# Mutations at the interface between a nanobody and a class C beta-lactamase family protein

The binder covers a largely helical surface of a *Caldanaerobacter subterraneus* protein from the family of class C beta-lactamases and other penicillin-binding proteins. On this surface, a hydrophobic patch is bordered by acidic and basic side chains. The binder is a 117-residue nanobody, and both chains are numbered sequentially, not by an antibody scheme. All structures and binding outcomes here are computed, not measured.

Target sequence: MKVDTIFDLASVTKVMGTTQAIMKLVYENRLKVADKVVEFIPEFGQNGKEDITISDLLTHTSGLPAWKPIYYHASNSKDSLKYICALHLEYKPGTNRKYSDIGFMVLGYVIEIITGKRLDVYLREEIYLPLGMKNTLFNPFKYLENPRDKVAATSWGNPYEYKMIKEKNVYQVEENINEWNKWRNYTLIGEANDGNCFYANEGIAGHAGLFSTVSDLAVLGQLMLNGAFL

Starting nanobody: QVQLVESGGGLVQAGGSLRLSCAASGISIDYKTVAWYRQDPGKQRALVARILPYGHTYYDDSVKGRFTISRDNAKNTVHLQMNSLKPEDTAVYYCNAFDLDERTDYWGQGTQVTVSS

Predicted starting complex, target first:
Amino acid sequence: MKVDTIFDLASVTKVMGTTQAIMKLVYENRLKVADKVVEFIPEFGQNGKEDITISDLLTHTSGLPAWKPIYYHASNSKDSLKYICALHLEYKPGTNRKYSDIGFMVLGYVIEIITGKRLDVYLREEIYLPLGMKNTLFNPFKYLENPRDKVAATSWGNPYEYKMIKEKNVYQVEENINEWNKWRNYTLIGEANDGNCFYANEGIAGHAGLFSTVSDLAVLGQLMLNGAFL
Amino acid sequence: QVQLVESGGGLVQAGGSLRLSCAASGISIDYKTVAWYRQDPGKQRALVARILPYGHTYYDDSVKGRFTISRDNAKNTVHLQMNSLKPEDTAVYYCNAFDLDERTDYWGQGTQVTVSS
């Protein structure tokens, strides 16, 4: 791997994308971390979720499930959000801590409603390009010149999520492995490994799907160490 | 089939007022972020004001205290009340709505505002 190789950041997307956007919006007084999610997405208030705050999502204390195979139920961001809004909580908000991909998917939608821009557009225009991070983006094969020369392969399909649903020993999910059949069976290059991002959110999500280089990440990492904002 | 139509632009003397309206058809503005942008010839569109689905507002510093964005969900319209107008406010004003469900936005065709000294 070279410093200019573009690779799938997976859950590092939460820190290098979504959290940076939230911090920028807070700095600009467009959002407070104490704000309730329903102030931005009213349908989120179903099933005891009306009091969940932005802070609860950021700190993984919302009560949302850690993970669900949303792609069994949704093939686009609209239906993904509808599915998430209908979820039941696993615990009362603020009473436990459980790392949640779903919480960061919600933060991605909140960013979109506040900014009036798709998440990938906002992040690239307002954070990455101003910092010179030209190789930090979602869906790199859609937007880069000659992406096959620049983007690292990740895995053959996504055997980890297949195994999680089949064996049910990491997450307690009700879905049956045999009732969904769109599993990728090729080497992934420039496609998000994360199934909820790829299948259910067009490759653009607050929890996963960002691609970058070591060089670009070092730029943003140095900014964070200095306590600076854009 | 989605359409945003601006109205209420025109010529006004400095210190005067105008009220812009944006009528939406083919979509409901319920639960959508709606904004006004303005554009000088040869420049990029700049945000003037934004209103979120439940009424939270944001204003560019250059118009704060002079302009007020409001929404009327029952009439499917958004307004920009522009007071104490300055020659620098001369621009084409565009209505914008962002649809979270479709992850896309819509633009009106614009209305000219001209503020004379």

Initially, the nanobody's Leu52, Pro53 and Tyr54 in CDR2 and Leu100 in CDR3 cover target Phe40, Pro42, Ile113 and Ile114. Each step mutates the parent, meaning the best design so far.

## Step 1. P53W

P53W shifts predicted binding downward. In the parent, CDR2 Pro53 rests against target Ile113, whereas the variant cannot be placed reliably. Tryptophan may be too bulky for a position so close to the target surface. The parent is kept.

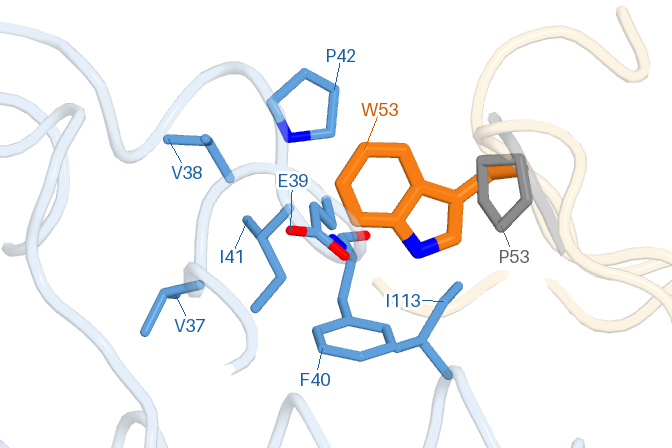
P53W overlaid on the parent's pose near target Phe40, Pro42 and Ile113, with the old side chain gray, the new one orange and target residues blue. Dashes in these pictures mark polar contacts in a single prediction; some don't hold up in repeat predictions, and the text doesn't count them.

## Step 2. Y54G and R103Y

In the Y54G/R103Y variant, predicted recognition of the target is poorer than in the parent. Nanobody Tyr54 normally lies on target Pro42, while CDR3 Arg103 forms salt bridges with target Glu112 and Glu202. Glycine removes the side chain covering the proline and tyrosine removes the charge, but without a dependable pose or single mutants their effects cannot be separated. Neither is retained.

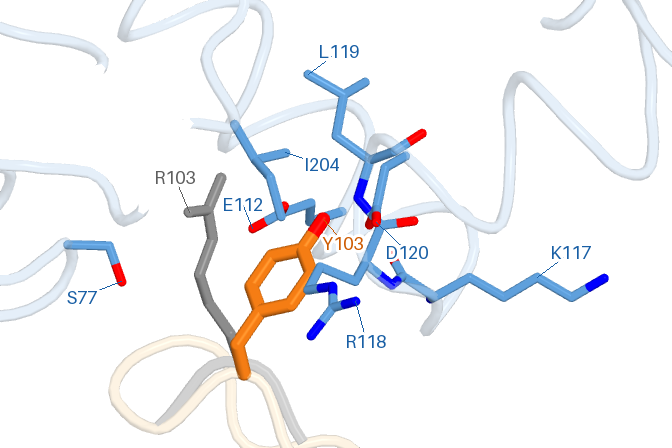
R103Y overlaid on the parent's pose near target Ser77, Glu112, Arg118 and Ile204.

## Step 3. F98L

The F98L variant's computed affinity appears lower than the parent's. CDR3 Phe98 lies across target Glu112, Gly116 and Lys117, and with leucine no convincing complex emerges. A flat ring may cover this stretch better than a smaller, branched side chain. Phe98 stays.

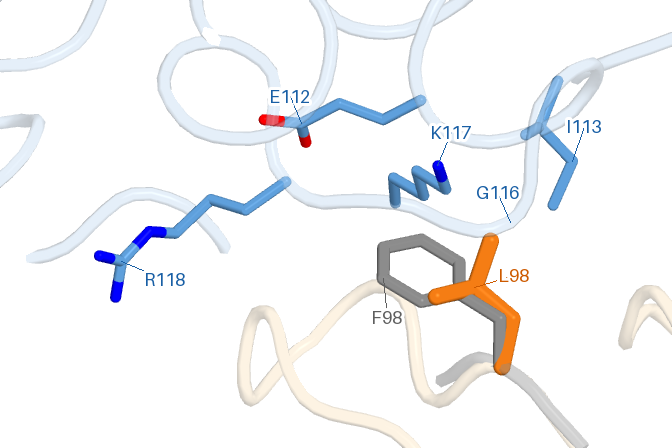
F98L overlaid on the parent's pose near target Glu112, Gly116 and Lys117.

## Step 4. P53V and L100V

Together, P53V and L100V amount to a predicted loss for binding. The nanobody's Pro53 and Leu100 both meet target Ile113, and Leu100 also reaches target Glu112. Valine keeps both positions hydrophobic but changes their shapes. The variant's placement is uncertain, neither mutation can be singled out, and both are discarded.

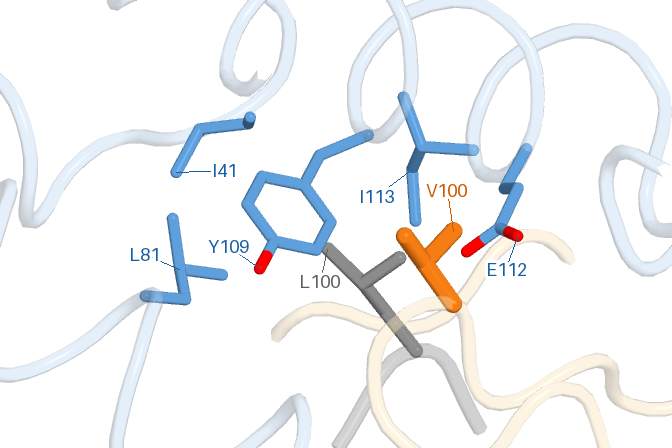
L100V overlaid on the parent's pose near target Ile41, Glu112 and Ile113.

## Step 5. Y58V

Built from the parent, the Y58V variant is predicted to be the weaker binder. CDR2 Tyr58 leans on target Arg30, and the variant finds no well-defined position. Aromatic rings pair well with arginine, and valine is probably too short to substitute. The parent stands.

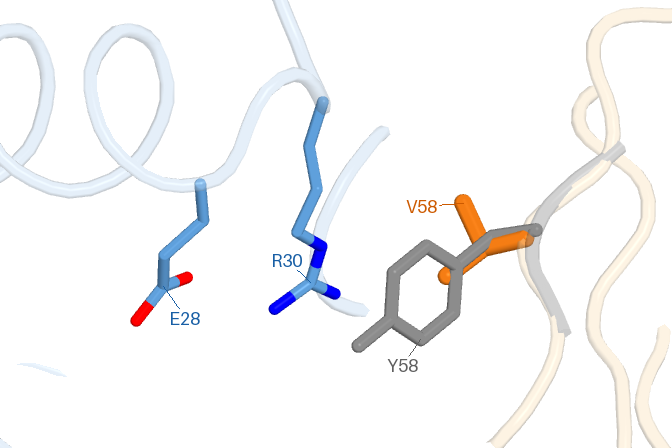
Y58V overlaid on the parent's pose near target Glu28 and Arg30.

## Step 6. H56K

According to the model, H56K likely enhances binding. CDR2 His56 makes no persistent contact, whereas Lys56 forms a salt bridge with target Asp35. Lysine is longer than histidine and more reliably charged, which plausibly lets it engage this acidic loop residue. The variant becomes the parent.

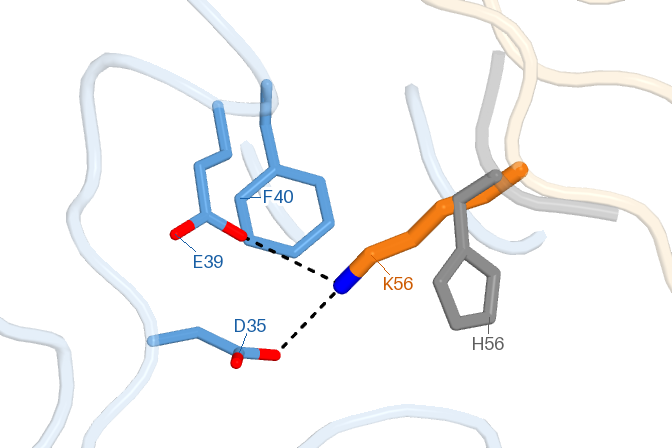
H56K with target Asp35, Glu39 and Phe40.

## Step 7. Y31S, Y54L and R103Y

Y31S, Y54L and R103Y together send predicted binding sharply downward. In the parent, CDR1 Tyr31 has no lasting contact, Tyr54 covers target Pro42, and Arg103 pairs with target Glu112 and Glu202. The variant yields no trustworthy pose, so the loss cannot be traced to a particular mutation. The parent is unchanged.

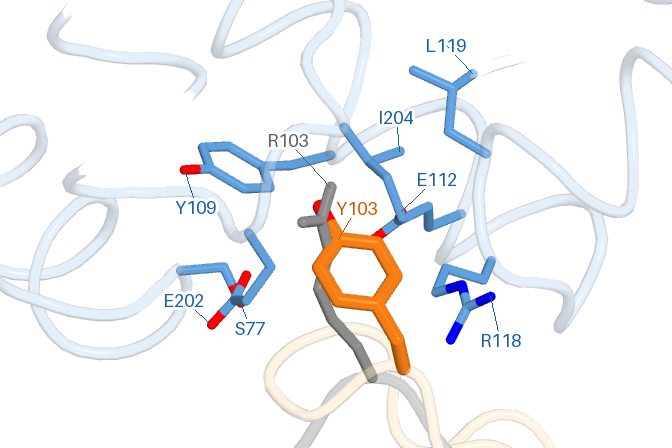
R103Y overlaid on the parent's pose near target Glu112, Glu202 and Ile204.

## Step 8. L52F and Y54L

In the L52F/Y54L variant, modelled recognition of the target improves on the parent's. Nanobody Phe52 keeps the leucine's contacts with target Phe40 and Ile114 and adds target Ile113, while Leu54 takes over the packing on target Pro42. The larger ring may fill the hydrophobic patch more completely, although its effect is not isolated.

Nearby contacts also shift. Nanobody Arg50 gains a hydrogen bond to the backbone of target Ile114, Lys56 settles against target Phe40, and Pro53 moves from target Ile113 to Pro42. Nanobody Thr33 loses its hydrogen bond to the backbone of target Ile113 and its contact with target Gly116. Both mutations are carried forward.

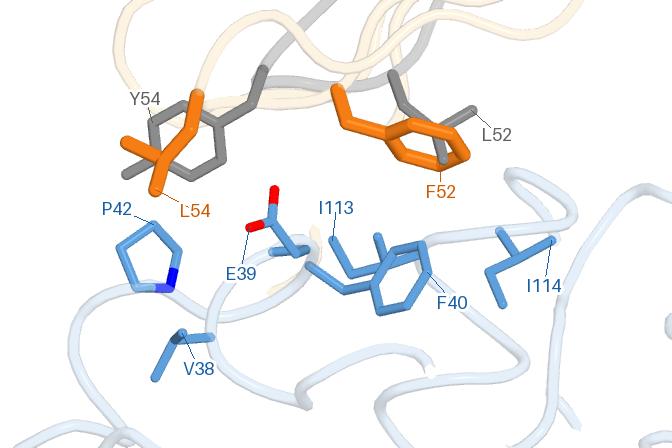
L52F and Y54L with target Phe40, Pro42, Ile113 and Ile114.

## Step 9. T33V, P53V and R103Y

With T33V, P53V and R103Y, computed affinity appears higher than the parent's. CDR1 Val33 only grazes target Ile113, as threonine does, and Val53 preserves the contact with target Pro42.

The main rearrangement is at nanobody position 103. Arginine's salt bridges to target Glu112 and Glu202 disappear, along with its hydrogen bonds to the backbone of target Asn201 and Ile204. Tyrosine instead nestles among the target's helical residues Ser77, Lys78, Leu81 and Tyr109 and hydrogen-bonds to Glu112. A ring with a polar tip seems suited to this mixed surface, but the gain belongs to the three mutations jointly.

Elsewhere, nanobody Asp101 gains a backbone hydrogen bond to target Lys82, and Phe98 leaves target Glu112. Nanobody Arg50 loses its bond to the backbone of target Thr115 but no longer sits near the like charge of target Arg30. All three mutations are kept, although P53V and R103Y appear in earlier losing combinations.

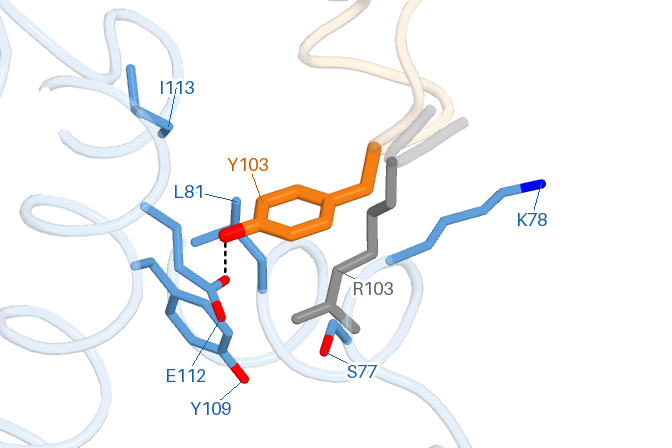
R103Y, with the old binder overlaid on the new pose, among target Ser77, Lys78, Leu81, Tyr109 and Glu112.

## Step 10. L100I

L100I amounts to a large predicted loss for binding. CDR3 Leu100 rests on target Ile113, and the variant has no reliable binding geometry. Isoleucine is equally hydrophobic and differs only in branching closer to the backbone, so the contacts do not explain a drop of this size. The parent is retained.

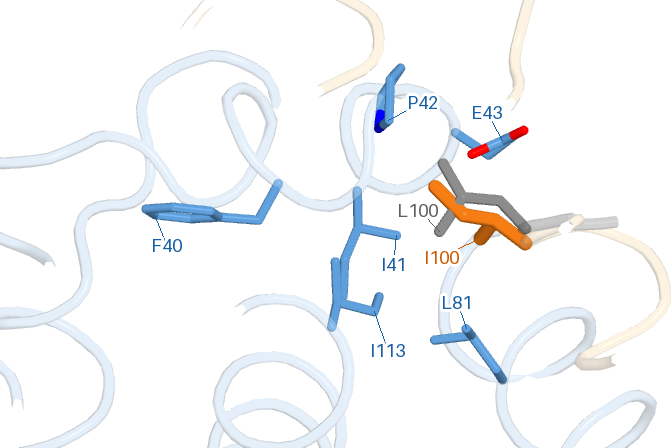
L100I with target Ile41, Leu81 and Ile113.

## Step 11. E102K

Derived from the same parent, the E102K variant is expected to be a far weaker binder. CDR3 Glu102 forms a salt bridge with target Lys78. Reversing the charge presumably turns attraction into repulsion, and the model no longer settles on a pose. Glu102 stays.

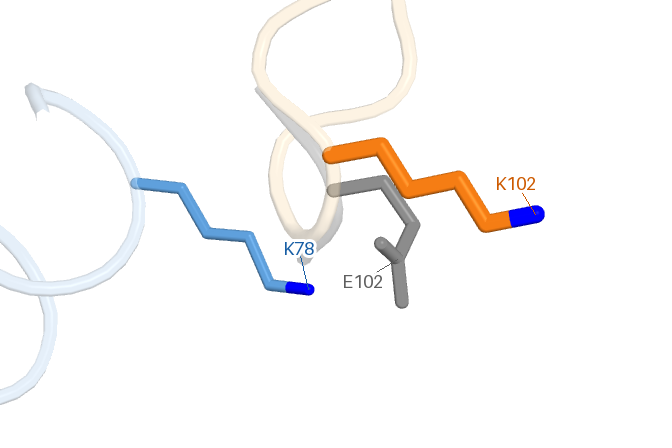
E102K overlaid on the parent's pose beside target Lys78.

## Step 12. Y31H and Y103P

According to the model, Y31H with Y103P likely diminishes binding greatly. In this parent, nanobody Tyr31 touches target Pro42 and hydrogen-bonds to target Glu43, while Tyr103 sits between target Leu81, Tyr109 and their neighbours. Proline lacks both the aromatic ring and the hydroxyl, and may distort CDR3, while histidine shortens the reach from CDR1. The variant cannot be placed with confidence, and either change could contribute. Both are dropped.

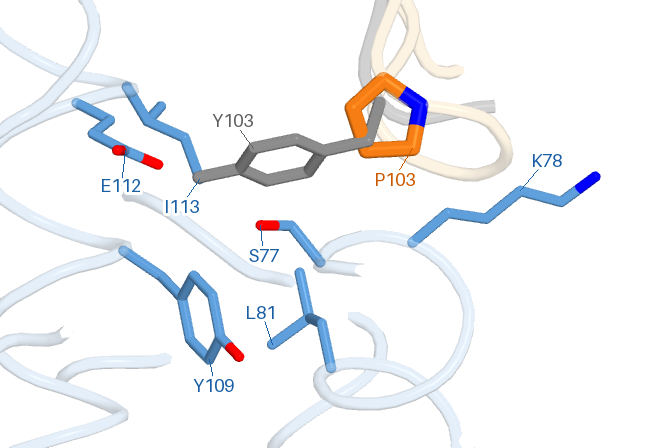
Y103P overlaid on the parent's pose near target Leu81, Tyr109 and Glu112.

## Step 13. Y31W, R50K and Y103E

For Y31W, R50K and Y103E together, the predicted direction of binding is steeply downward. Each replaces a hydrogen-bonding nanobody residue: Tyr31 bonds to target Glu43, Arg50 to the backbone of target Ile114, and Tyr103 to target Glu112. A glutamate at position 103 might be repelled by that last partner, but no credible pose is available to apportion the loss. The parent stands.

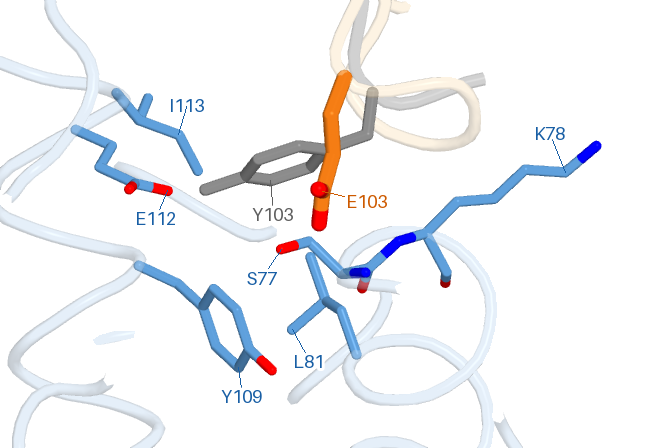
Y103E overlaid on the parent's pose near target Lys78, Tyr109 and Glu112.

## Step 14. D101K

In the D101K variant, predicted recognition of the target is better than in the parent. CDR3 Asp101 makes a backbone hydrogen bond to target Lys82, whereas Lys101 merely brushes target Glu43 and Lys78. These contacts do not account for the gain. D101K is carried forward.

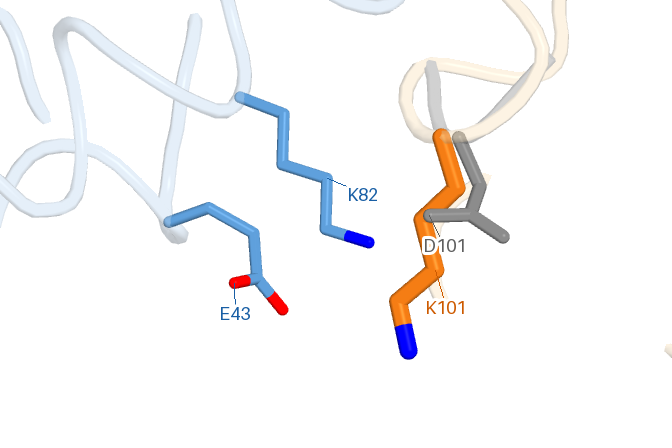
D101K with target Glu43 and Lys82.

## Step 15. Y31R and Y58F

The Y31R/Y58F variant's computed affinity appears about the same as the parent's. Nanobody Tyr31 now has only marginal contact with target Glu43, and Arg31 replaces this with a salt bridge. Nanobody Phe58 lies against target Arg30 as tyrosine does, suggesting that the ring suffices for this contact. The new salt bridge brings no net benefit in this pairing, and the parent is kept.

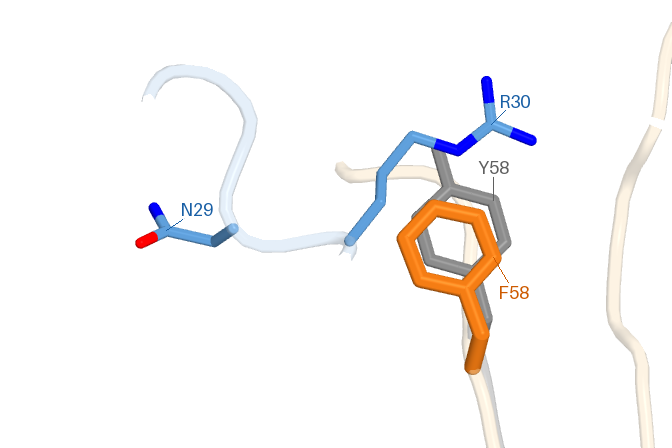
Y58F with target Asn29 and Arg30.

## Step 16. Y31T and L100I

Together, Y31T and L100I amount to a predicted gain for binding. Nanobody Thr31 has no stable contact, while Ile100 keeps the packing on target Ile113 and extends it to target Ile41. L100I alone fares badly in step 10, so its effect seems to depend on context. The smaller residue at position 31, the inherited Lys101, or both may help accommodate it. Both mutations are retained.

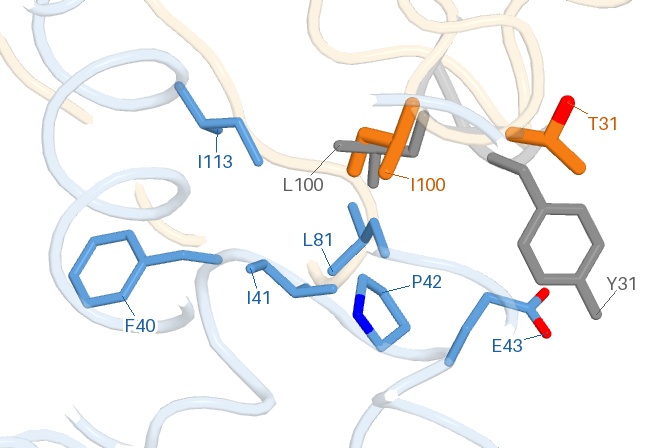
L100I and Y31T with target Ile41, Glu43 and Ile113.

## Step 17. I100N and Y103L

Built from the new parent, the I100N/Y103L variant is predicted to be much the weaker binder. Asparagine puts a polar amide where nanobody Ile100 meets target Ile41 and Ile113. Leucine at position 103 removes the ring lying against target Leu81 and Tyr109 and the hydroxyl bonded to target Glu112. Either could explain the lack of a well-defined complex, and neither is kept.

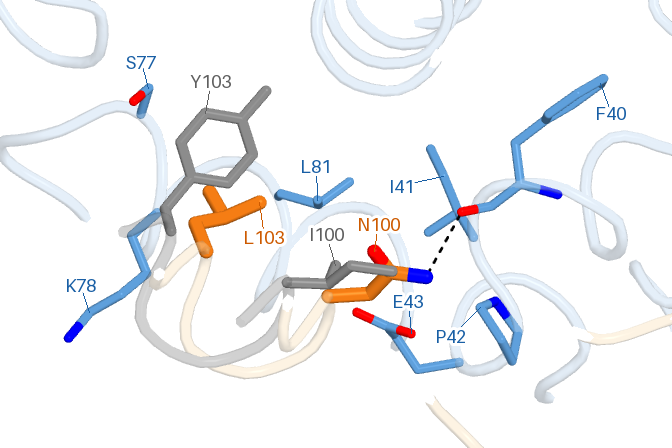
Y103L and I100N with target Ile41, Ser77, Lys78 and Leu81.

## The best design and what the target favors

The best design is that of step 16, which carries Y31T, T33V, L52F, P53V, Y54L, H56K, L100I, D101K and R103Y. Its interface is modelled with confidence, and it is predicted to bind far better than the starting nanobody.

Final nanobody: QVQLVESGGGLVQAGGSLRLSCAASGISIDTKVVAWYRQDPGKQRALVARIFVLGKTYYDDSVKGRFTISRDNAKNTVHLQMNSLKPEDTAVYYCNAFDIKEYTDYWGQGTQVTVSS

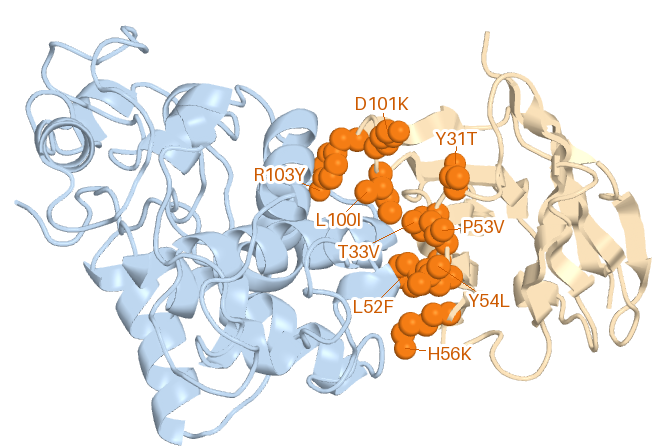
The whole final complex, with the target pale blue, the binder pale orange and side chains that differ from the start as orange spheres.

The predictions favor a well-fitted hydrophobic center. Nanobody Phe52 covers target Phe40, Ile113 and Ile114, and aliphatic residues at positions 53 and 54 cover target Pro42. From CDR3, Phe98 meets target Ile113, and Ile100 spans target Ile41 and Ile113, although isoleucine is favored only alongside other changes. Tyrosine at position 103 combines packing against the target's helices with a hydrogen bond to its Glu112.

Around this center, the predictions favor complementary charges, with nanobody Lys56 facing target Asp35 and nanobody Glu102 facing target Lys78. They also retain an aromatic ring at position 58 against target Arg30, and nanobody Arg50 bonded to the backbone of target Ile114.

They disfavor tryptophan at nanobody position 53, smaller aliphatic replacements for the rings at 58 and 98, and a positive charge at 102. Glycine at 54, asparagine at 100, and proline, glutamate or leucine at 103 also look best avoided, though these appear only in combination with other mutations.